The target is an Hpt domain-containing protein from Flavobacteriaceae: MDEVPNLDYICKLSAGNVTIKNKLINILKEEFPQDVINYHRKINNNELIEASQNVHKIKHKIMILGLVEDYNLSIKHELSLKENNIFFKEDFEIILKKISDYIIKIQE

The starting design is a 63-residue minibinder: MLPGEIMINLLRTAESPGQHRMISRFVRRQLRDYREYLLRYGTEESLAAWRRAYRAVMAEIAQ

Computed backbone of the complex, before any changes:
Amino acid sequence: MDEVPNLDYICKLSAGNVTIKNKLINILKEEFPQDVINYHRKINNNELIEASQNVHKIKHKIMILGLVEDYNLSIKHELSLKENNIFFKEDFEIILKKISDYIIKIQE
Amino acid sequence: MLPGEIMINLLRTAESPGQHRMISRFVRRQLRDYREYLLRYGTEESLAAWRRAYRAVMAEIAQ
Repeated sequence: MDEVPNLDYICKLSAGNVTIKNKLINILKEEFPQDVINYHRKINNNELIEASQNVHKIKHKIMILGLVEDYNLSIKHELSLKENNIFFKEDFEIILKKISDYIIKIQE
Repeated sequence: MLPGEIMINLLRTAESPGQHRMISRFVRRQLRDYREYLLRYGTEESLAAWRRAYRAVMAEIAQ
């Protein structure tokens, strides 16, 4: 996947309202690292049904960052985890890393 | 449209009643505009999902 995370969707939604834009960015920066920690805890404890709930939350942030193909992959991973299947686990880690690296770089 | 969870989180970030009113107007507009889109191009499933988000966001605004 060569999709790059970006703020285009957030900027479109906020329509020039800097307060809304900044709050959305801060929600991403504050919540995503904790979402990843929670997801990894469930995966490491082999609690795959609970991990699917974490993927559900994470996919919302993937969508907001404009990652269409990654969003579709996260849906597949969520469904697979509900069936106790980790087939998409390594692909999902690539998405998590890409977003984690991007979030560190966001300047307001 | 923003996911309903994100709209609720956005509402919860309000630092004043005035800011809460501004954010409430923003999320209501998001819901209204997307409903209009779904009435023209949506499915029964997408409309049902929209109704669930609408109810959750309106409940949050009422608090």

The site on the target is mostly helical. Leu13, Ile20, Leu24, Ile27 and Ile64 supply a hydrophobic surface, accompanied by Tyr9, Ser14, Asn17, Thr19, Lys23, Glu31 and His60. The binder meets it with an N-terminal loop and two helices. All structures and effects on binding described here are computed, and none is measured. Every change is made in the binder, and each candidate is compared with the reference, the best design up to that point.

Met1→Leu/Ile23→Leu leaves computed binding about the same. Position 1, in the loop, hydrogen-bonds to the target's Tyr9 through its backbone, which leucine does equally well. In helix 2, the new leucine lies against the target's Lys23 as isoleucine does. The starting design remains the reference.

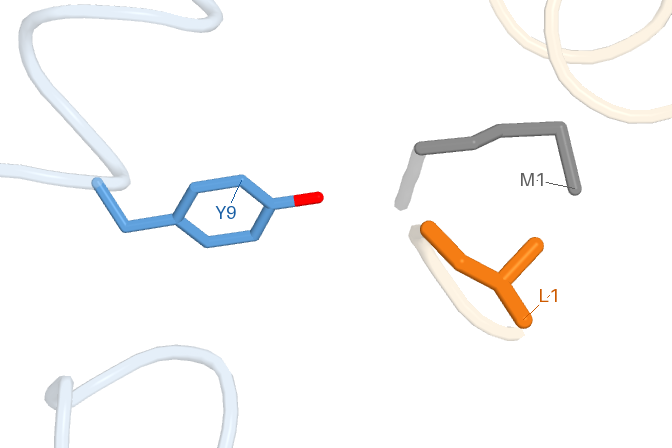
Met1→Leu beside the target's Tyr9, with the old side chain in gray, the new one in orange and target residues in blue. These views use one predicted model apiece and draw its polar contacts as dashes; the discussion ignores those that don't recur across predictions.

Ile6→Leu/Glu15→Arg is predicted to weaken binding greatly, and the candidate has no reliable pose. In the reference, Ile6 in helix 1 only grazes the target's Leu24, Ile27 and Ile64, while Glu15, in a loop, brushes its Lys23. Arginine might repel that lysine, but the two changes cannot be judged separately.

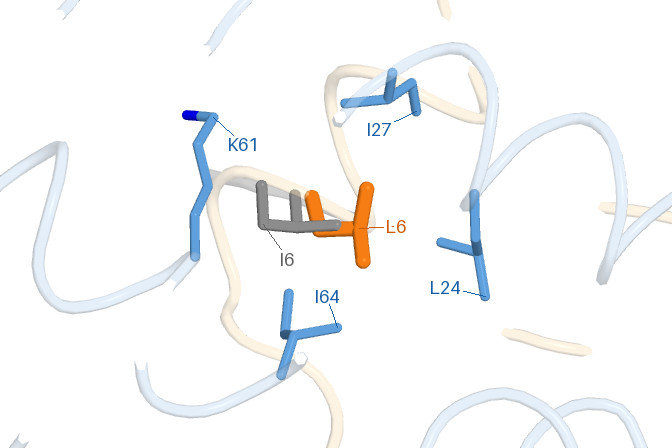
Ile6→Leu, laid onto the earlier design's pose, near the target's Leu24, Ile27, Lys61 and Ile64.

With Met7→Leu, computed binding goes up. Neither side chain at this helix 1 position makes steady contact with the target, so the contacts do not explain the gain. Leucine may help the binder hold its own shape. This candidate becomes the reference.

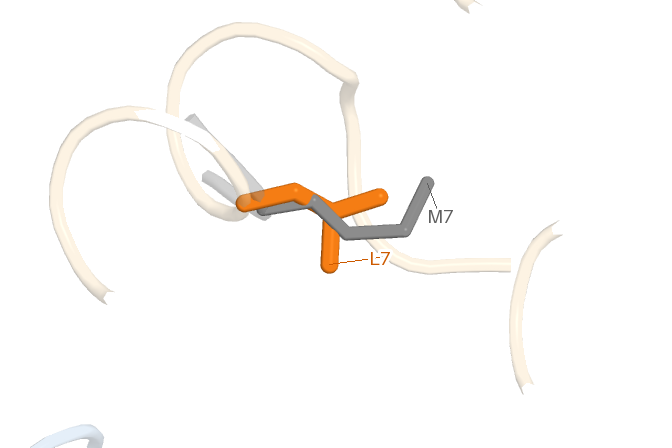
Met7→Leu, with no target residue close enough to be drawn.

Leu10→His/Glu15→Ile sends computed binding sharply down, leaving the binder's placement uncertain. Leu10, in helix 1, normally rests against the target's Lys23, Leu24 and Ile27. A polar imidazole ring probably suits that greasy surface poorly, although losing Glu15's charge near the same lysine could contribute.

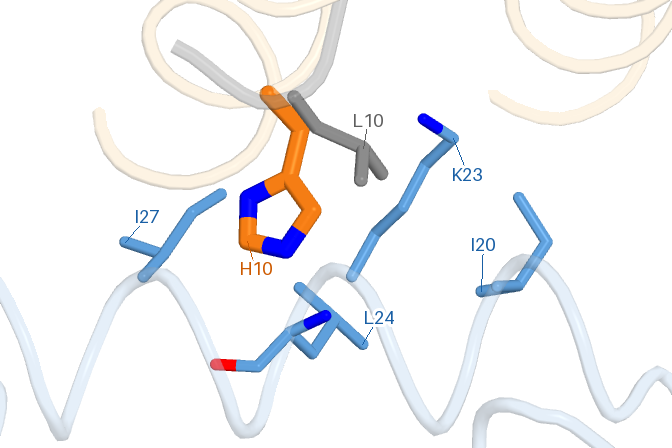
Leu10→His, laid onto the earlier design's pose, among the target's Ile20, Lys23, Leu24 and Ile27.

Met22→Gln/Phe26→His is predicted to weaken binding substantially. Both positions lie in helix 2. Met22 sits against the target's Thr19 and Ile20, whereas glutamine finds no steady partner. Phe26 covers the target's Leu13 and Ile20; histidine keeps Ile20, meets Ser14 and hydrogen-bonds to the Leu13 backbone.

Elsewhere, the binder's Leu2 loses the target's Leu13, Leu24 and Ile64. New contacts, including a hydrogen bond from the binder's Glu5 to the target's His56, apparently cannot replace so much hydrophobic packing.

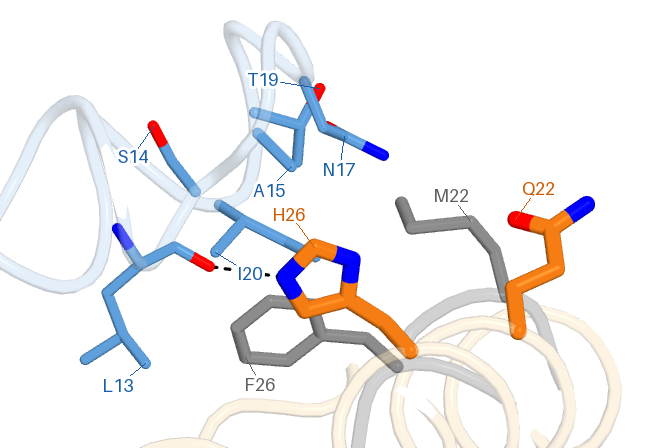
Met22→Gln/Phe26→His near the target's Leu13, Ser14, Asn17, Thr19 and Ile20.

Computed binding also drops steeply with Pro3→Val/Leu10→Met, for which no dependable pose emerges. In the reference, Pro3 sets its ring against the target's His60 and Ile64. Valine may loosen the loop, and methionine, though hydrophobic, may fit the space beside the target's Leu24 and Ile27 less well than branched leucine. Either could be responsible.

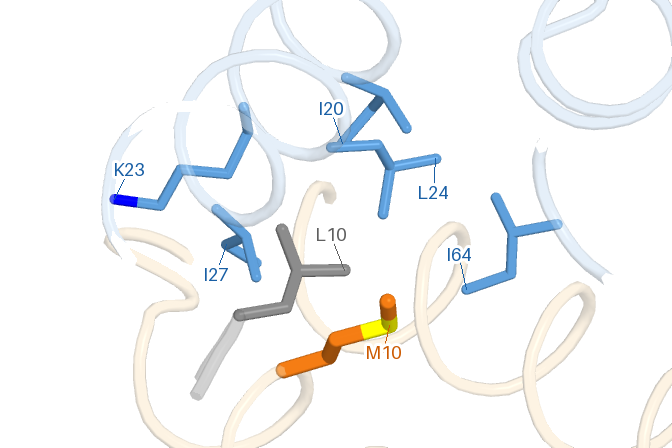
Leu10→Met among the target's Ile20, Lys23, Leu24, Ile27 and Ile64.

Asn9→Lys makes no appreciable difference to predicted binding. Asparagine, in helix 1, hydrogen-bonds to the target's Glu31; lysine forms a salt bridge with it and also lies along the target's Ile27. The cost of desolvating and ordering a long, charged side chain may cancel the benefit. The reference keeps Asn9.

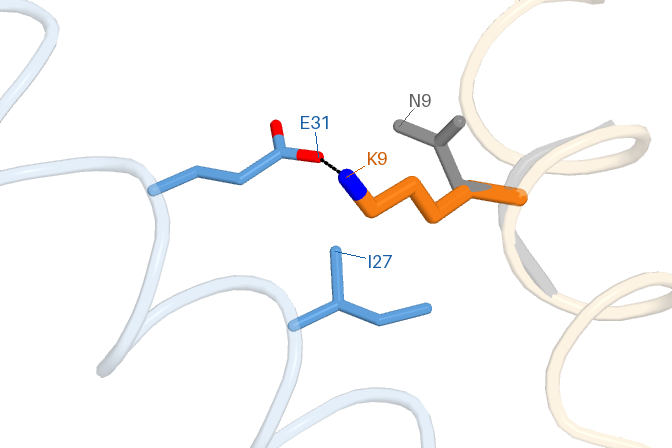
Asn9→Lys beside the target's Ile27 and Glu31.

Gln30→Phe is predicted to weaken binding. Glutamine, in helix 2, scarcely reaches the target's Leu13, and phenylalanine settles against it. However, the binder's Leu2 loses contact with the target's Leu24, which suggests that the ring gains its place by disturbing existing packing.

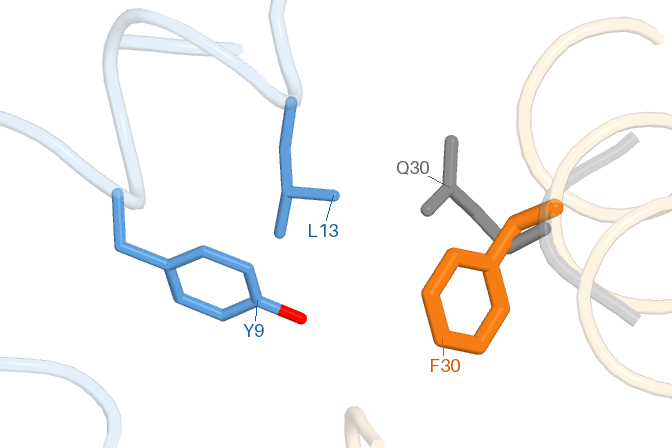
Gln30→Phe near the target's Tyr9 and Leu13.

With Leu2→Ala/Leu10→Arg, computed binding falls a long way and the complex cannot be modelled with confidence. Alanine is probably too short to span the target's Leu13, Leu24 and Ile64 as Leu2 does. Arginine would bring a positive charge to a hydrophobic surface beside the target's Lys23. Their shares of the loss are unknown.

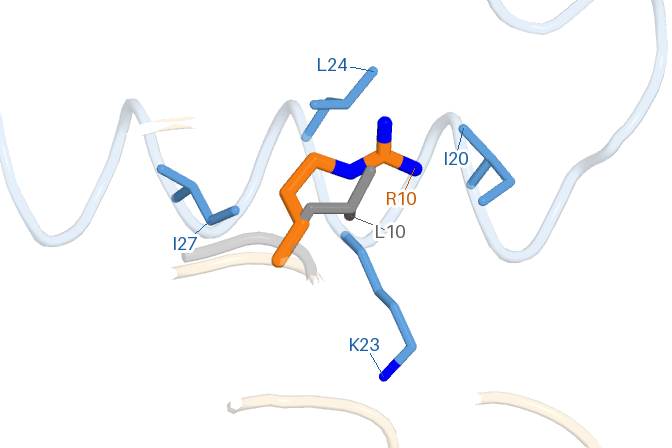
Leu10→Arg, laid onto the earlier design's pose, among the target's Ile20, Lys23, Leu24 and Ile27.

Leu10→His/Gln19→Arg brings a large predicted weakening, again without a trustworthy pose. Gln19, in helix 2, hydrogen-bonds to the target's Lys23, and arginine would replace that acceptor with a like charge. Histidine at position 10 has now fared badly with different partners, which casts suspicion on it without isolating its effect.

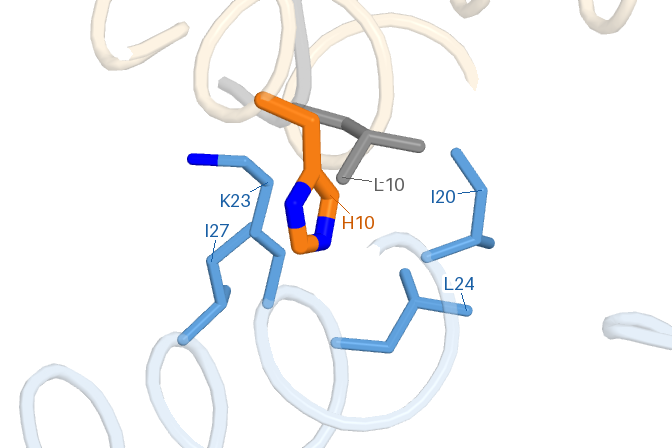
Leu10→His, laid onto the earlier design's pose, facing the target's Ile20, Lys23, Leu24 and Ile27.

Leu10→Val, made alone, lowers computed binding. Valine still meets the target's Lys23 and Ile27 but no longer reaches Leu24. Together with the earlier candidates, this suggests that the position needs leucine's reach and shape as well as its nonpolar character.

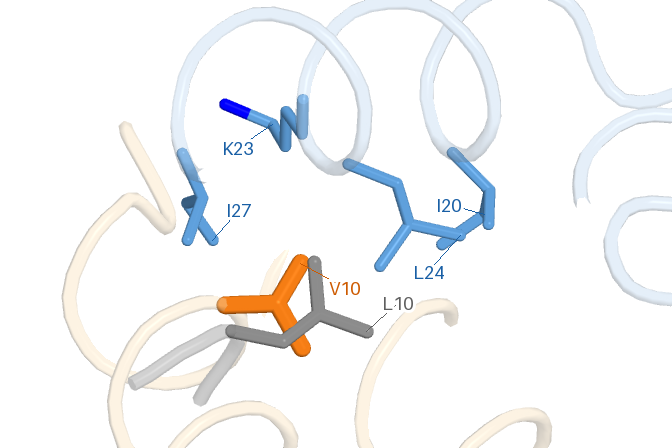
Leu10→Val among the target's Ile20, Lys23, Leu24 and Ile27.

Phe26→Met is predicted to weaken binding severely, and no convincing pose remains. As the only change, it accounts for the loss. A broad, rigid ring appears to cover the target's Leu13 and Ile20 in a way that a slender, flexible chain cannot.

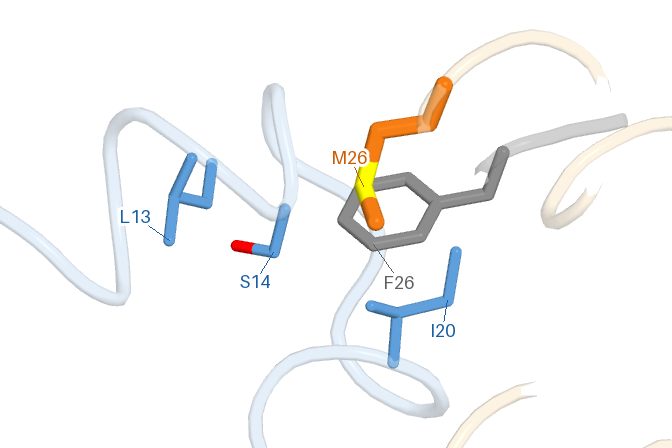
Phe26→Met near the target's Leu13, Ser14 and Ile20.

Glu5→Asp/Tyr34→Gln is predicted to strengthen binding. Glu5, in helix 1, has no steady target contact, and position 34, in helix 2, has none before or after. Aspartate even sits near the like charge of the target's Glu31. The contacts leave the gain unexplained, and neither change can take sole credit. Both join Leu7 in the new reference.

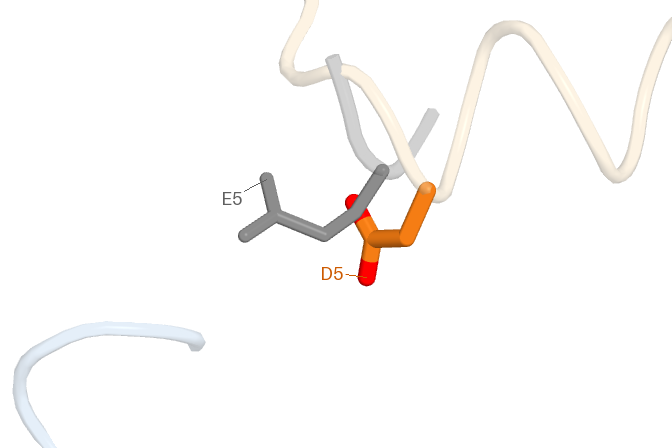
Glu5→Asp, with no target residue near enough to be drawn.

Computed binding goes far down with Leu2→Lys/Phe26→Tyr, and the binder has no well-defined placement. Both original residues lie against the target's Leu13. Lysine would put a charge on this nonpolar patch, while tyrosine adds a hydroxyl that may lack room or a partner. The pairing leaves open whether tyrosine alone would be tolerated.

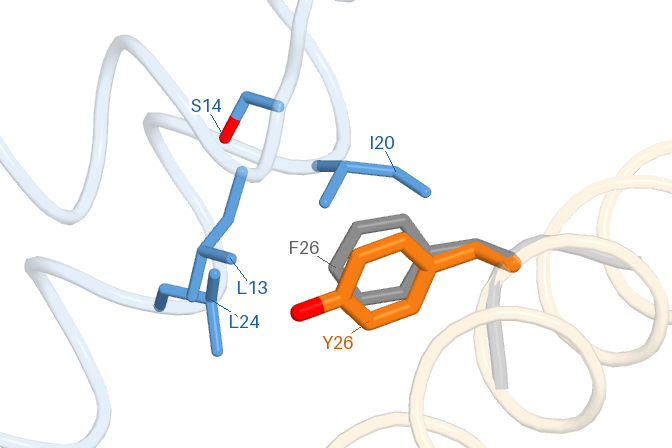
Phe26→Tyr, laid onto the earlier design's pose, near the target's Leu13, Ser14, Ile20 and Leu24.

With Met22→Leu, computed binding goes down. Methionine lies across the target's Thr19 and Ile20, but leucine only skims Asn17 and Ile20. The binder's Gln19 picks up contact with Thr19, seemingly too little to compensate. Given that glutamine also loses this packing, the position appears to favor a side chain that is both long and nonpolar.

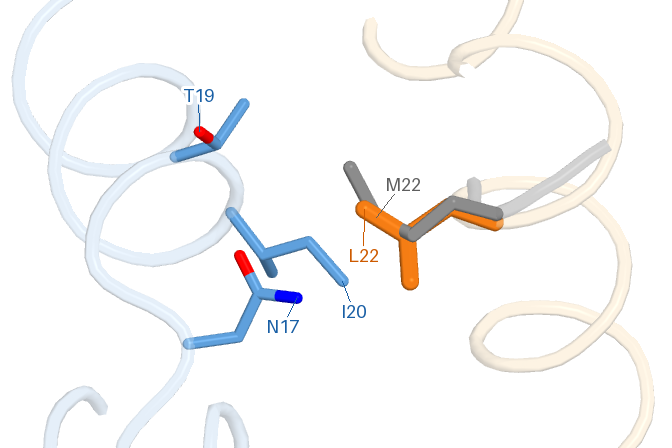
Met22→Leu near the target's Asn17, Thr19 and Ile20.

Ile6→Phe/Phe26→Ile is predicted to weaken binding greatly. Phe6 packs against the target's Leu24, Ile27 and Ile64, which Ile6 merely approaches, but Ile26 retains only Ile20 and gives up Leu13.

Neighboring contacts shift too. The binder's Leu2 and Gln30 engage the target's Tyr9 while Met1 loses its hydrogen bond there, Leu2 leaves the target's Leu24, and Met22 moves from the target's Thr19 to Asn17. Losing the ring at position 26 is a plausible cause, though crowding by Phe6 may contribute.

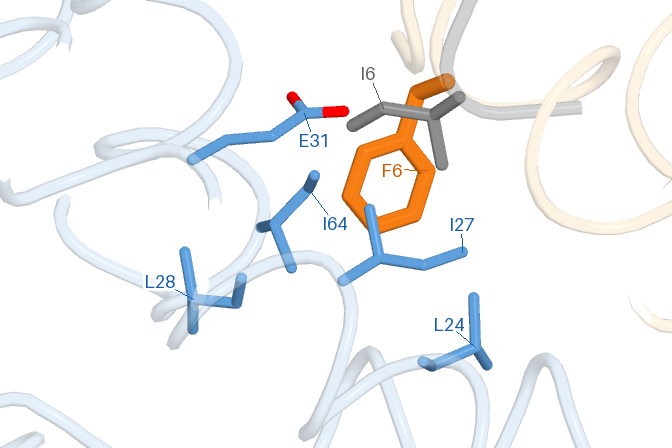
Ile6→Phe among the target's Leu24, Ile27, Leu28, Glu31 and Ile64.

The best design overall carries Glu5→Asp/Met7→Leu/Tyr34→Gln. It has a confidently modelled interface and is predicted to bind far more strongly than the starting design: MLPGDILINLLRTAESPGQHRMISRFVRRQLRDQREYLLRYGTEESLAAWRRAYRAVMAEIAQ

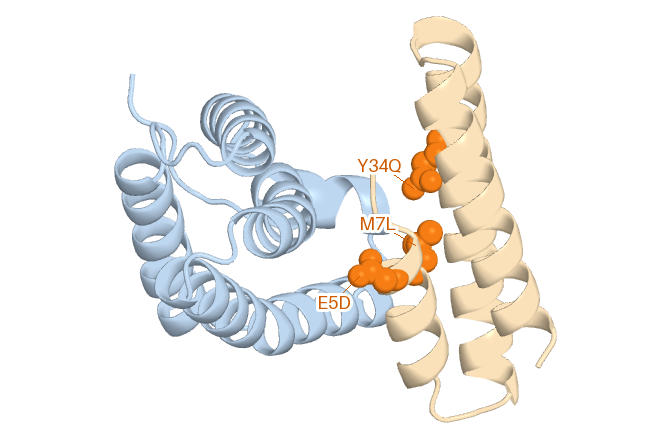
The final complex, with the target in pale blue, the binder in pale orange and the side chains that differ from the start as orange spheres.

For this target, the predictions favor preserving a closely fitted hydrophobic core. The clearest preferences are for phenylalanine at binder position 26 over the target's Leu13 and Ile20, leucine at 10 against Lys23, Leu24 and Ile27, and methionine at 22 across Thr19 and Ile20. In the loop, Leu2 spans the target's Leu13, Leu24 and Ile64, and Pro3 meets His60, though neither is tested alone. Around this core, the binder's Thr13 and Gln19 hydrogen-bond to the target's Lys23, and position 9 accepts asparagine or lysine opposite Glu31. Binder positions 1 and 23 tolerate leucine.

The predictions argue against polar, charged or smaller side chains in the core, against added bulk that displaces Leu2, and, more tentatively, against positive charge near the target's Lys23. The computed gains come from outside the main packing, with leucine at 7 and the pairing of aspartate at 5 with glutamine at 34.